A nanobody against a bacterial DNA alkylation repair protein

The nanobody covered a largely helical surface of a bacterial DNA alkylation repair protein, where exposed aromatic side chains lay among charged ones. All structures and effects on binding described here were estimated by a structure prediction model, and none was measured.

Target sequence: MTSPNDVSLVPRIEAELRRRGDPKRAEGAKRYLKSELTFVGADTRTVREAARGVIRELAPLNRAGLLALVDDLWPRGIFELRALAVELLKARCAVLLARDHRLIERLIRDSQTWAFVDFLAIQVAGPLVVRFPDLGTVLDRWAADSDFWVRRAAMLALLLPLRRGAGDFGRFSRYADGMLEEREFFIRKAIGWVLREVAKKRPKLVDAWLAPRIRRASGVTVREAVRYLPPKRREALLAARAGATGSPRRPSHVISRMTPVGS

Starting nanobody: QVQLVESGGGLVQAGGSLRLSCAASGFTFDYNNMAWYRQAPGKEREWVAAIDFNEDDTRYADSVKGRFTISRDNAKNTVYLQMNSLKPEDTAVYYCNVRSMEGFYDLYEYWGQGTQVTVSA

Computed backbone of the complex, before any changes:
């Protein structure tokens, strides 16, 4: 008779997450994230508890052990196991090497949802680039990639230092300027998001960057970017955007074409 | 703190119209999907319509398709439900629902207190 303790680590964790999962949470999360992954409905607290448990059980978790775990967790196609993988990468980011940008890139391309793209870019790639500044050339390559998730990741990898009032605004500016007229919502939103965070401490920098670009910037980008600007400047930029793009009234073409949230 | 406040409910004759509003405040979340649910007396709460943070992606329950229209004003953090050609079976308490992502994959769900819609024959 085989006891549960004979099961290897990852199948044991999966079984525990399934046992604690809520089918209603699983359905809601899958619909919200529009993901083809399997969801078992474990909440974030449960996933983080599992991450802490893995780190305790395998202490010290070195680079080889970390990468082996990620390689075991990720391909199973289960949202909460991928969430565990990215939590482990974040927690043990200090053991990663510069060449591990290749792993991060592969996981971004295979994320199948913005949740993991954003997590990997901000919490893993960003700190790696801070530790290994020569990886700026990798971000330059990401910013030119045909996959917009990889281009989004290049901008978001710069976010944390920029939010703190430091970081490489010049590099962000080059990426954002090159993507400014893209129609992809997630690109437009990423540009706006980073500008919003920069403006919390450096509103004049964002105003100076955005004002000459107001005719090229999307409404999504501008609304986000101006949030923390002085009210007079916010109103002026919004008015300039509206005047530059013509009537704010648009045909509403897509009122009733989608099936219920299960798709 | 997050607050959702519905308004616009009331009593209306069959065939009439109402417009519901839900003003959301206290959010620091970047991706707010908004929806309307309803609950008739003695029945389970049921989904009615949804609109994601990309305003072009709307969805409707079959029972309201063609009669109800969901929309949002992201600048005001407000979602609307225009209800036309109302029927007695649309009588319910209508609830605003917001789902938001925090910490990249932390899904939070918030509910309003509801607004009564009564459709008389």
């Amino acid at each position: 008779m085989t006891s549960p303790n004979d099961v290897s680590l990852v199948p044991r964790i999966e079984a525990e997450l399934r046992r604690r999962g809520d089918p209603k949470r699983a359905e809601g999360a899958k619909r919200y994230l529009k993901s083809e992954l399997t969801f078992v409905g474990a909440d974030t607290r449960t996933v983080r508890e599992a991450a802490r448990g893995v780190i305790r059980e395998l202490a010290p978790l070195n680079r080889a052990g970390l990468l082996a775990l990620v390689d075991d967790l990720w391909p199973r196609g289960i949202f909460e196991l991928r969430a565990l993988a990215v939590e482990l990468l974040k927690a043990r980011c200090a053991v990663l090497l510069a060449r591990d940008h290749r792993l991060i890139e592969r996981l971004i391309r295979d994320s199948q949802t913005w949740a993991f793209v954003d997590f990997l870019a901000i919490q893993v790639a960003g700190p790696l680039v801070v530790r290994f500044p020569d990886l700026g050339t990798v971000l330059d390559r990401w910013a030119a990639d045909s996959d917009f998730w990889v281009r989004r990741a290049a901008m978001l990898a710069l976010l944390l230092p920029l939010r703190r009032g430091a970081g490489d605004f010049g590099r962000f500016s080059r990426y954002a300027d090159g993507m400014l007229e893209e129609r992809e919502f997630f690109i437009r939103k990423a540009i706006g998001w980073v500008l919003r965070e920069v403006a919390k401490k450096r509103p004049k920098l964002v105003d100076a960057w955005l004002a000459p670009r107001i005719r090229r910037a999307s409404g999504v980008t501008v609304r986000e970017a101006v949030r923390y600007l002085p009210p007079k400047r916010r109103e002026a930029l919004l008015a300039a955007r509206a005047g530059a793009t013509g009537s704010p009234r648009r045909p509403s073409h897509v009122i009733s074409r989608m099936t219920p949230v299960g798709s | 703190q997050v607050q959702l406040v519905e308004s616009g409910g009331g009593l209306v004759q069959a065939g009439g119209s109402l417009r519901l509003s839900c003003a959301a405040s206290g959010f620091t979340f970047d991706y707010n999907n908004m929806a309307w649910y309803r609950q008739a007396p003695g029945k389970e709460r049921e989904w009615v319509a949804a609109i994601d943070f990309n305003e072009d992606d709307t969805r409707y329950a079959d029972s309201v398709k063609g009669r109800f229209t969901i929309s949002r004003d992201n600048a005001k953090n407000t979602v609307y439900l225009q209800m036309n050609s109302l029927k007695p079976e649309d009588t319910a308490v209508y609830y605003c629902n917001v789902r938001s992502m925090e910490g990249f994959y932390d899904l939070y769900e918030y509910w309003g207190q509801g607004t009564q819609v009564t459709v008389s024959a």

Numbering is sequential along each chain and follows no antibody scheme. CDR1 lay against target Y32, W114 and K189. CDR2 covered target W114, F185 and F186 and formed salt bridges with K34, while CDR3 stretched from target A29 across F79 to Q123. Each design was compared with the best so far, called the reference, which was initially the starting nanobody.

Design 1. With F53Y, R99E and L107Y together, predicted affinity was much lower. In the reference, CDR2 residue F53 lay on target W114, F185 and F186, while in CDR3, R99 touched target Y32 and L107 touched A29 and Y32. The variant could not be placed reliably, and this design alone could not show which substitution was responsible.

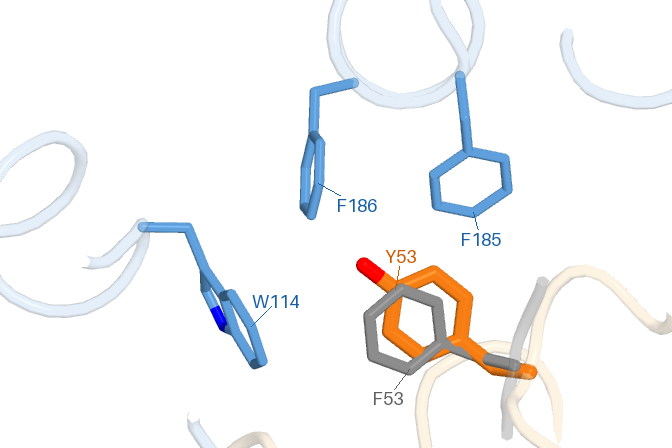
F53Y near target W114, F185 and F186, with the variant laid onto the reference pose; in the close-ups the old side chain is gray, the new one orange and the target's residues blue. These views use one predicted model apiece and draw its polar contacts as dashes; the description keeps to bonds found in a majority of the models.

Design 2. F53Y alone gave a poorer predicted binder. The phenylalanine had rested against an aromatic cluster on the target, and tyrosine added only a hydroxyl. The new pose was uncertain, but that polar group may have lacked room or a hydrogen-bond partner among the rings.

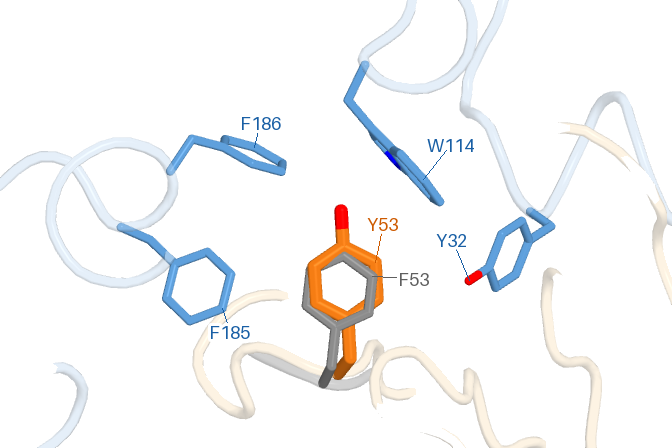
F53Y with target Y32, W114, F185 and F186.

Design 3. R99E alone was predicted to be strongly deleterious. Binder R99 had lain on target Y32, close to the like charge of target R31, so an acid might have seemed a natural fit. No dependable pose emerged, however, and the old contacts did not explain the loss.

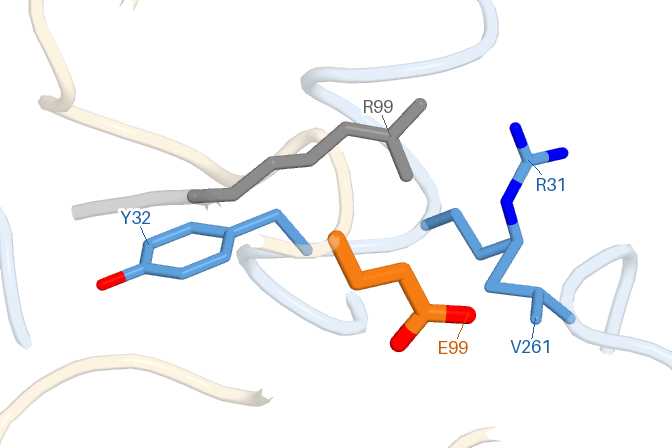
R99E near target R31, Y32 and V261, with the variant laid onto the reference pose.

Design 4. Combining N33V, F53W and Y105L made the nanobody much less likely to bind, by the model. N33 in CDR1 had touched target Y32, and F53 the aromatic cluster. Y105 in CDR3 had lain against target T44, F79, A83 and F119 and hydrogen-bonded to E87. Leucine could not make that bond, and tryptophan may have crowded the cluster, but the pose was unresolved and the effects could not be separated.

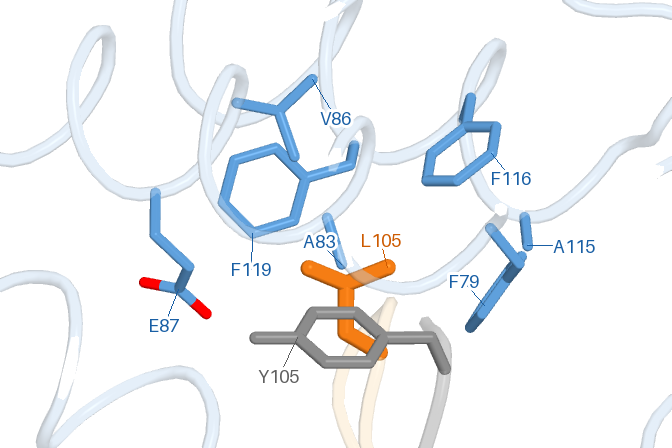
Y105L with target F79, A83, E87 and F119 and their neighbors.

Design 5. Y31Q lowered predicted affinity. This CDR1 tyrosine had rested on target W114 and K189, with a hydrogen bond to R152 and a backbone hydrogen bond to Y32. Glutamine could also form hydrogen bonds, so the missing ring was the likelier cause, although the variant had no reliable pose to confirm it.

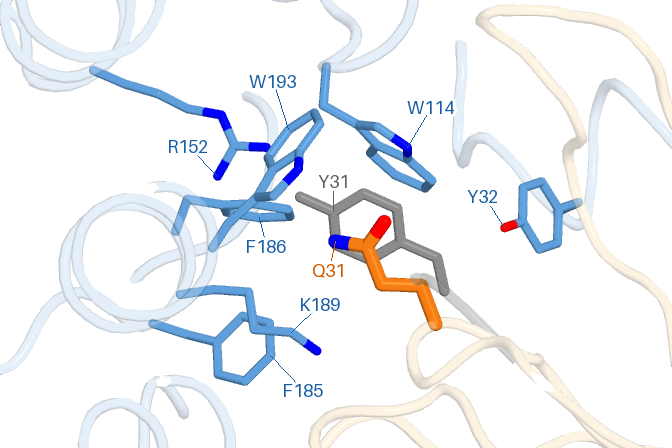
Y31Q with target Y32, W114, R152 and K189 and their neighbors.

Design 6. D30M was predicted to be neutral. The CDR1 aspartate had formed a salt bridge with target R196 but also sat near the negative charge of E224. In a shifted pose, methionine lay against target K189 and W193 and made a backbone hydrogen bond to K189. The new packing and relief from repulsion may have offset the lost salt bridge. The reference was unchanged.

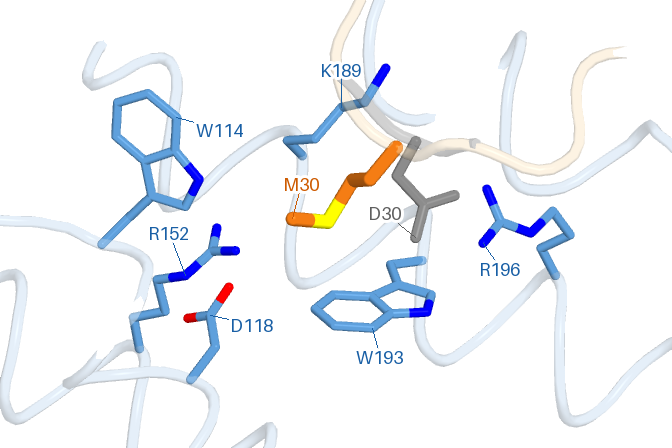
D30M with target K189, W193 and R196 and their neighbors.

Design 7. F104L was predicted to destabilize the complex. The CDR3 phenylalanine had spanned target D118, F119, I122 and Q123. Leucine was still hydrophobic but smaller and not flat, and probably covered this helix face less well. Its own placement was uncertain.

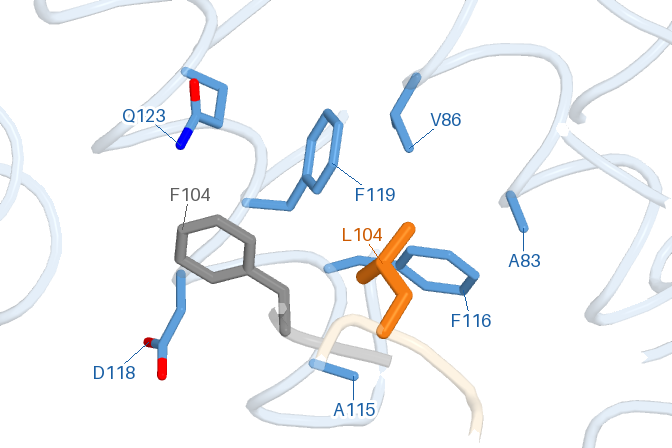
F104L with target D118, F119 and Q123 and their neighbors.

Design 8. T58S, R99I and F104Y together left predicted affinity about the same. Position 58 in CDR2 had no consistent target contact before or after. I99 lay on target G28 and Y32 without the arginine's repulsion from R31, while Y104 kept the phenylalanine's contacts and added a hydrogen bond to target Q123. The pose shifted, letting binder Y37 hydrogen-bond to target R31 and binder M101 touch W114. Gains and losses may have canceled, and none of these substitutions was kept.

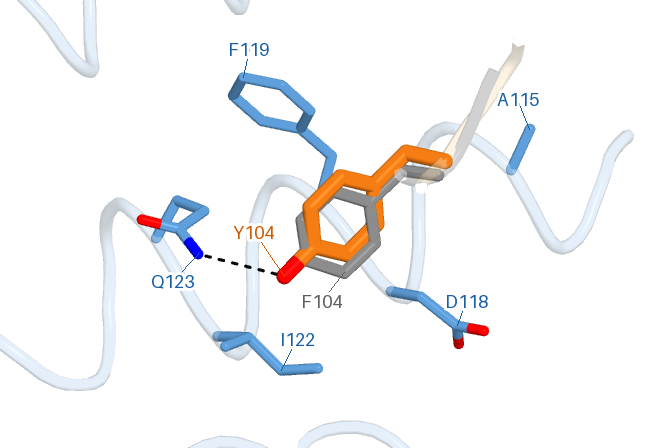
F104Y with target A115, D118, F119, I122 and Q123.

Design 9. Y105P gave a far poorer predicted binder, which the model could not position with confidence. Proline offered neither the tyrosine's broad contact with target F79, A83 and F119 nor its hydroxyl for E87. By restricting the backbone, it may also have distorted CDR3.

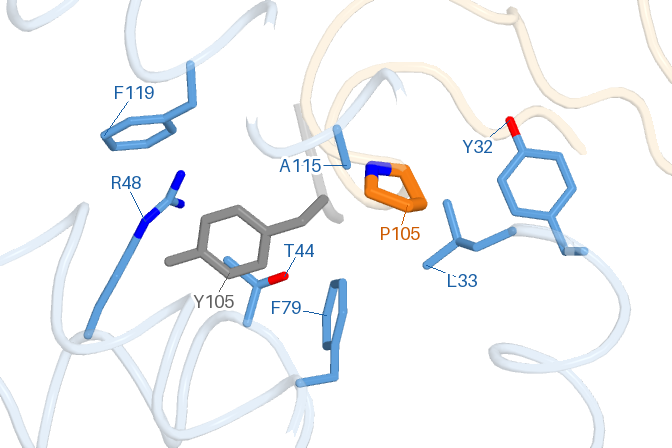
Y105P with target T44, F79 and F119 and their neighbors.

Design 10. With L107Y alone, predicted affinity was much higher. Leucine had touched only target A29 and Y32. Tyrosine kept those contacts, reached R25 and G28, and made a backbone hydrogen bond to R25. The pose shifted, also bringing binder Y31 against target F185. The small side chains at target positions 28 and 29 presumably left a flat stretch of helix that suited a ring. The other substitutions in design 1 had evidently masked this gain. This design became the reference.

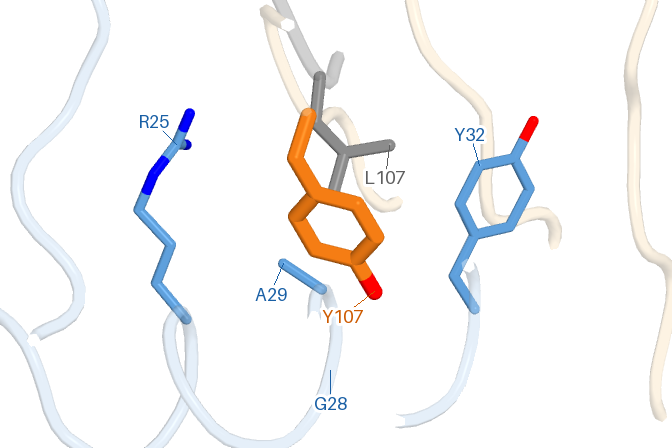
L107Y with target R25, G28, A29 and Y32.

Design 11. Y107F made the new reference neither more nor less likely to bind, by the model. Despite a shift in pose, phenylalanine kept the same packing and the backbone hydrogen bond to target R25. The ring therefore seemed to matter more than the hydroxyl. The reference retained tyrosine.

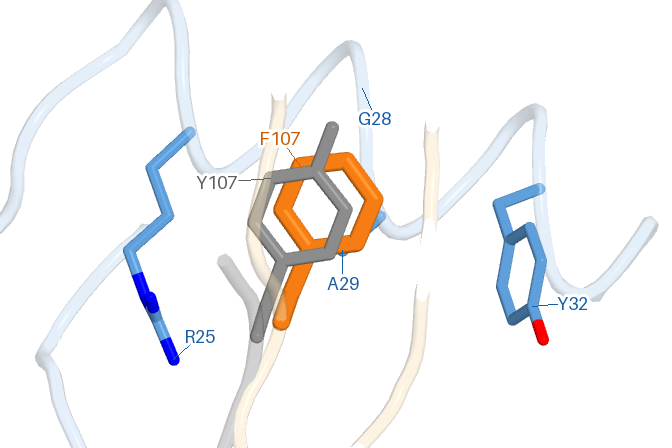
Y107F with target R25, G28, A29 and Y32.

Design 12. M101Y was predicted to destabilize the complex severely. The CDR3 methionine had fitted against target Y32 and L33. A rigid, wider ring may have been unable to occupy the space taken by that flexible chain, though there was no trustworthy pose in which to check.

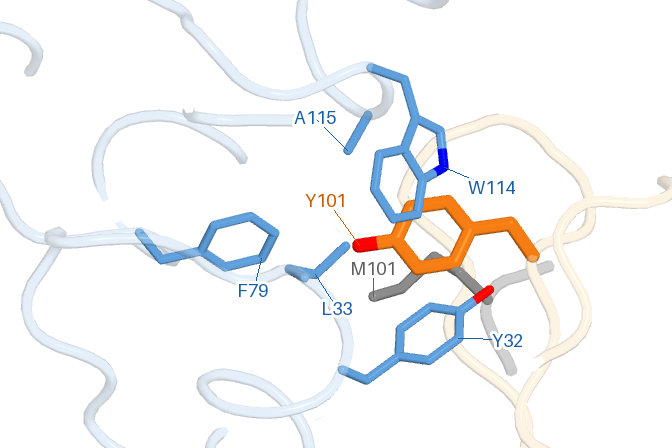
M101Y with target Y32, L33, F79, W114 and A115.

Design 13. D30Y, G103K and Y107F together gave a better predicted binder. In the reference, binder D30 touched target K189 and formed salt bridges with R196 and R227, while still lying near E224. Tyrosine exchanged these interactions for packing on R196. G103 in CDR3 had grazed target R48, and lysine made no lasting contact. F107 kept the tyrosine's contacts. Elsewhere, binder M101 gained target F79 and binder Y31 lost F185. Since Y107F had been neutral alone, the gain probably involved D30Y, G103K or both. All three substitutions were carried into the new reference.

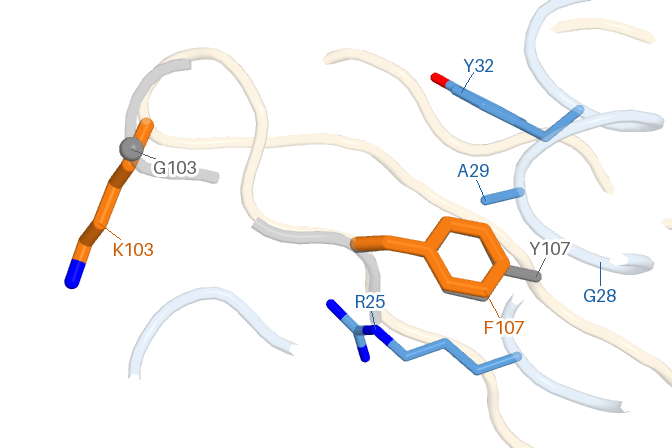
Y107F and G103K, with target R25, G28, A29 and Y32.

Design 14. Y31R, F104P and Y105E were together predicted to be highly deleterious. They removed the rings that had lain on target W114 and K189, on the helix bearing F119, and in the pocket beside F79 and E87. The nanobody adopted a different pose, in which its R31 had no stable contact, P104 touched target K90, Q123 and P127, and both P104 and E105 made backbone hydrogen bonds to target R164. Losing so much aromatic surface probably dislodged it, though no single substitution could be blamed.

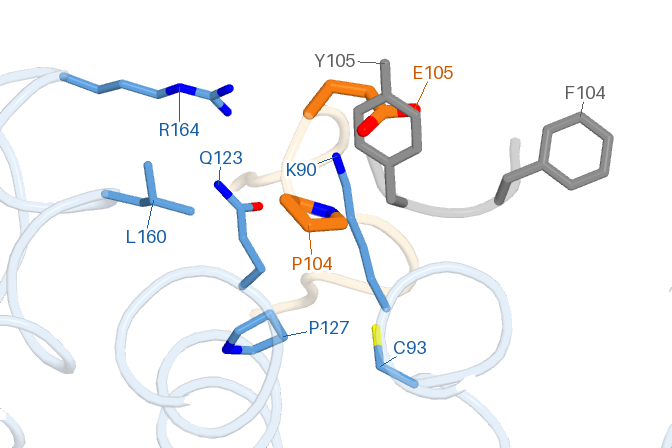
F104P and Y105E with target K90, Q123, P127 and R164, with the old binder laid onto the new pose.

Design 13 was the best overall. It differed from the start by D30Y, G103K and L107F, had much higher predicted affinity, and had a confidently modelled interface.

Final nanobody: QVQLVESGGGLVQAGGSLRLSCAASGFTFYYNNMAWYRQAPGKEREWVAAIDFNEDDTRYADSVKGRFTISRDNAKNTVYLQMNSLKPEDTAVYYCNVRSMEKFYDFYEYWGQGTQVTVSA

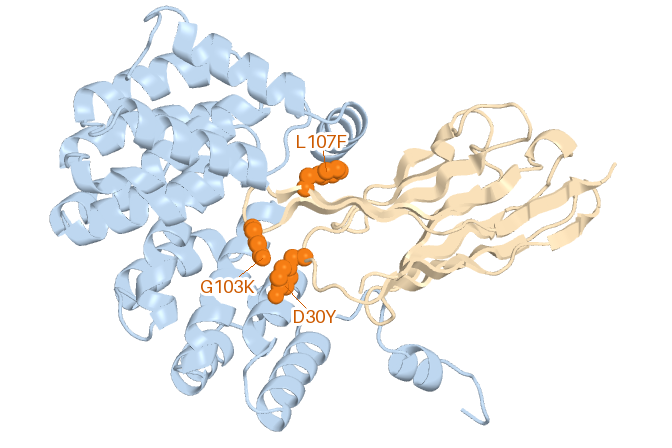
The whole final complex, with the target pale blue, the binder pale orange and the side chains that differ from the start as orange spheres.

On this target, the predictions favored aromatic side chains spread over several patches. The clearest gain came from tyrosine or phenylalanine at binder position 107, lying on the target helix from R25 to Y32. They also favored keeping binder Y31 on target W114 and K189, F53 on the W114, F185 and F186 cluster, and Y105 in the pocket where it hydrogen-bonded to E87. Position 104 appeared to need a ring against target F119 and I122, whereas position 101 favored flexible methionine against Y32 and L33. The salt bridges from binder D52 and D57 to target K34 persisted but were never tested.

Binder position 30 was more permissive and did not need its acid. Tyrosine there and lysine at 103 were supported only in combination, and isoleucine at 99 and tyrosine at 104 were likewise tolerated only as part of a set. The predictions argued against replacing the rings at 31, 104 or 105 with nonaromatic side chains, adding a hydroxyl at 53, placing tyrosine at 101, or putting glutamate at 99 simply because a target arginine lay nearby.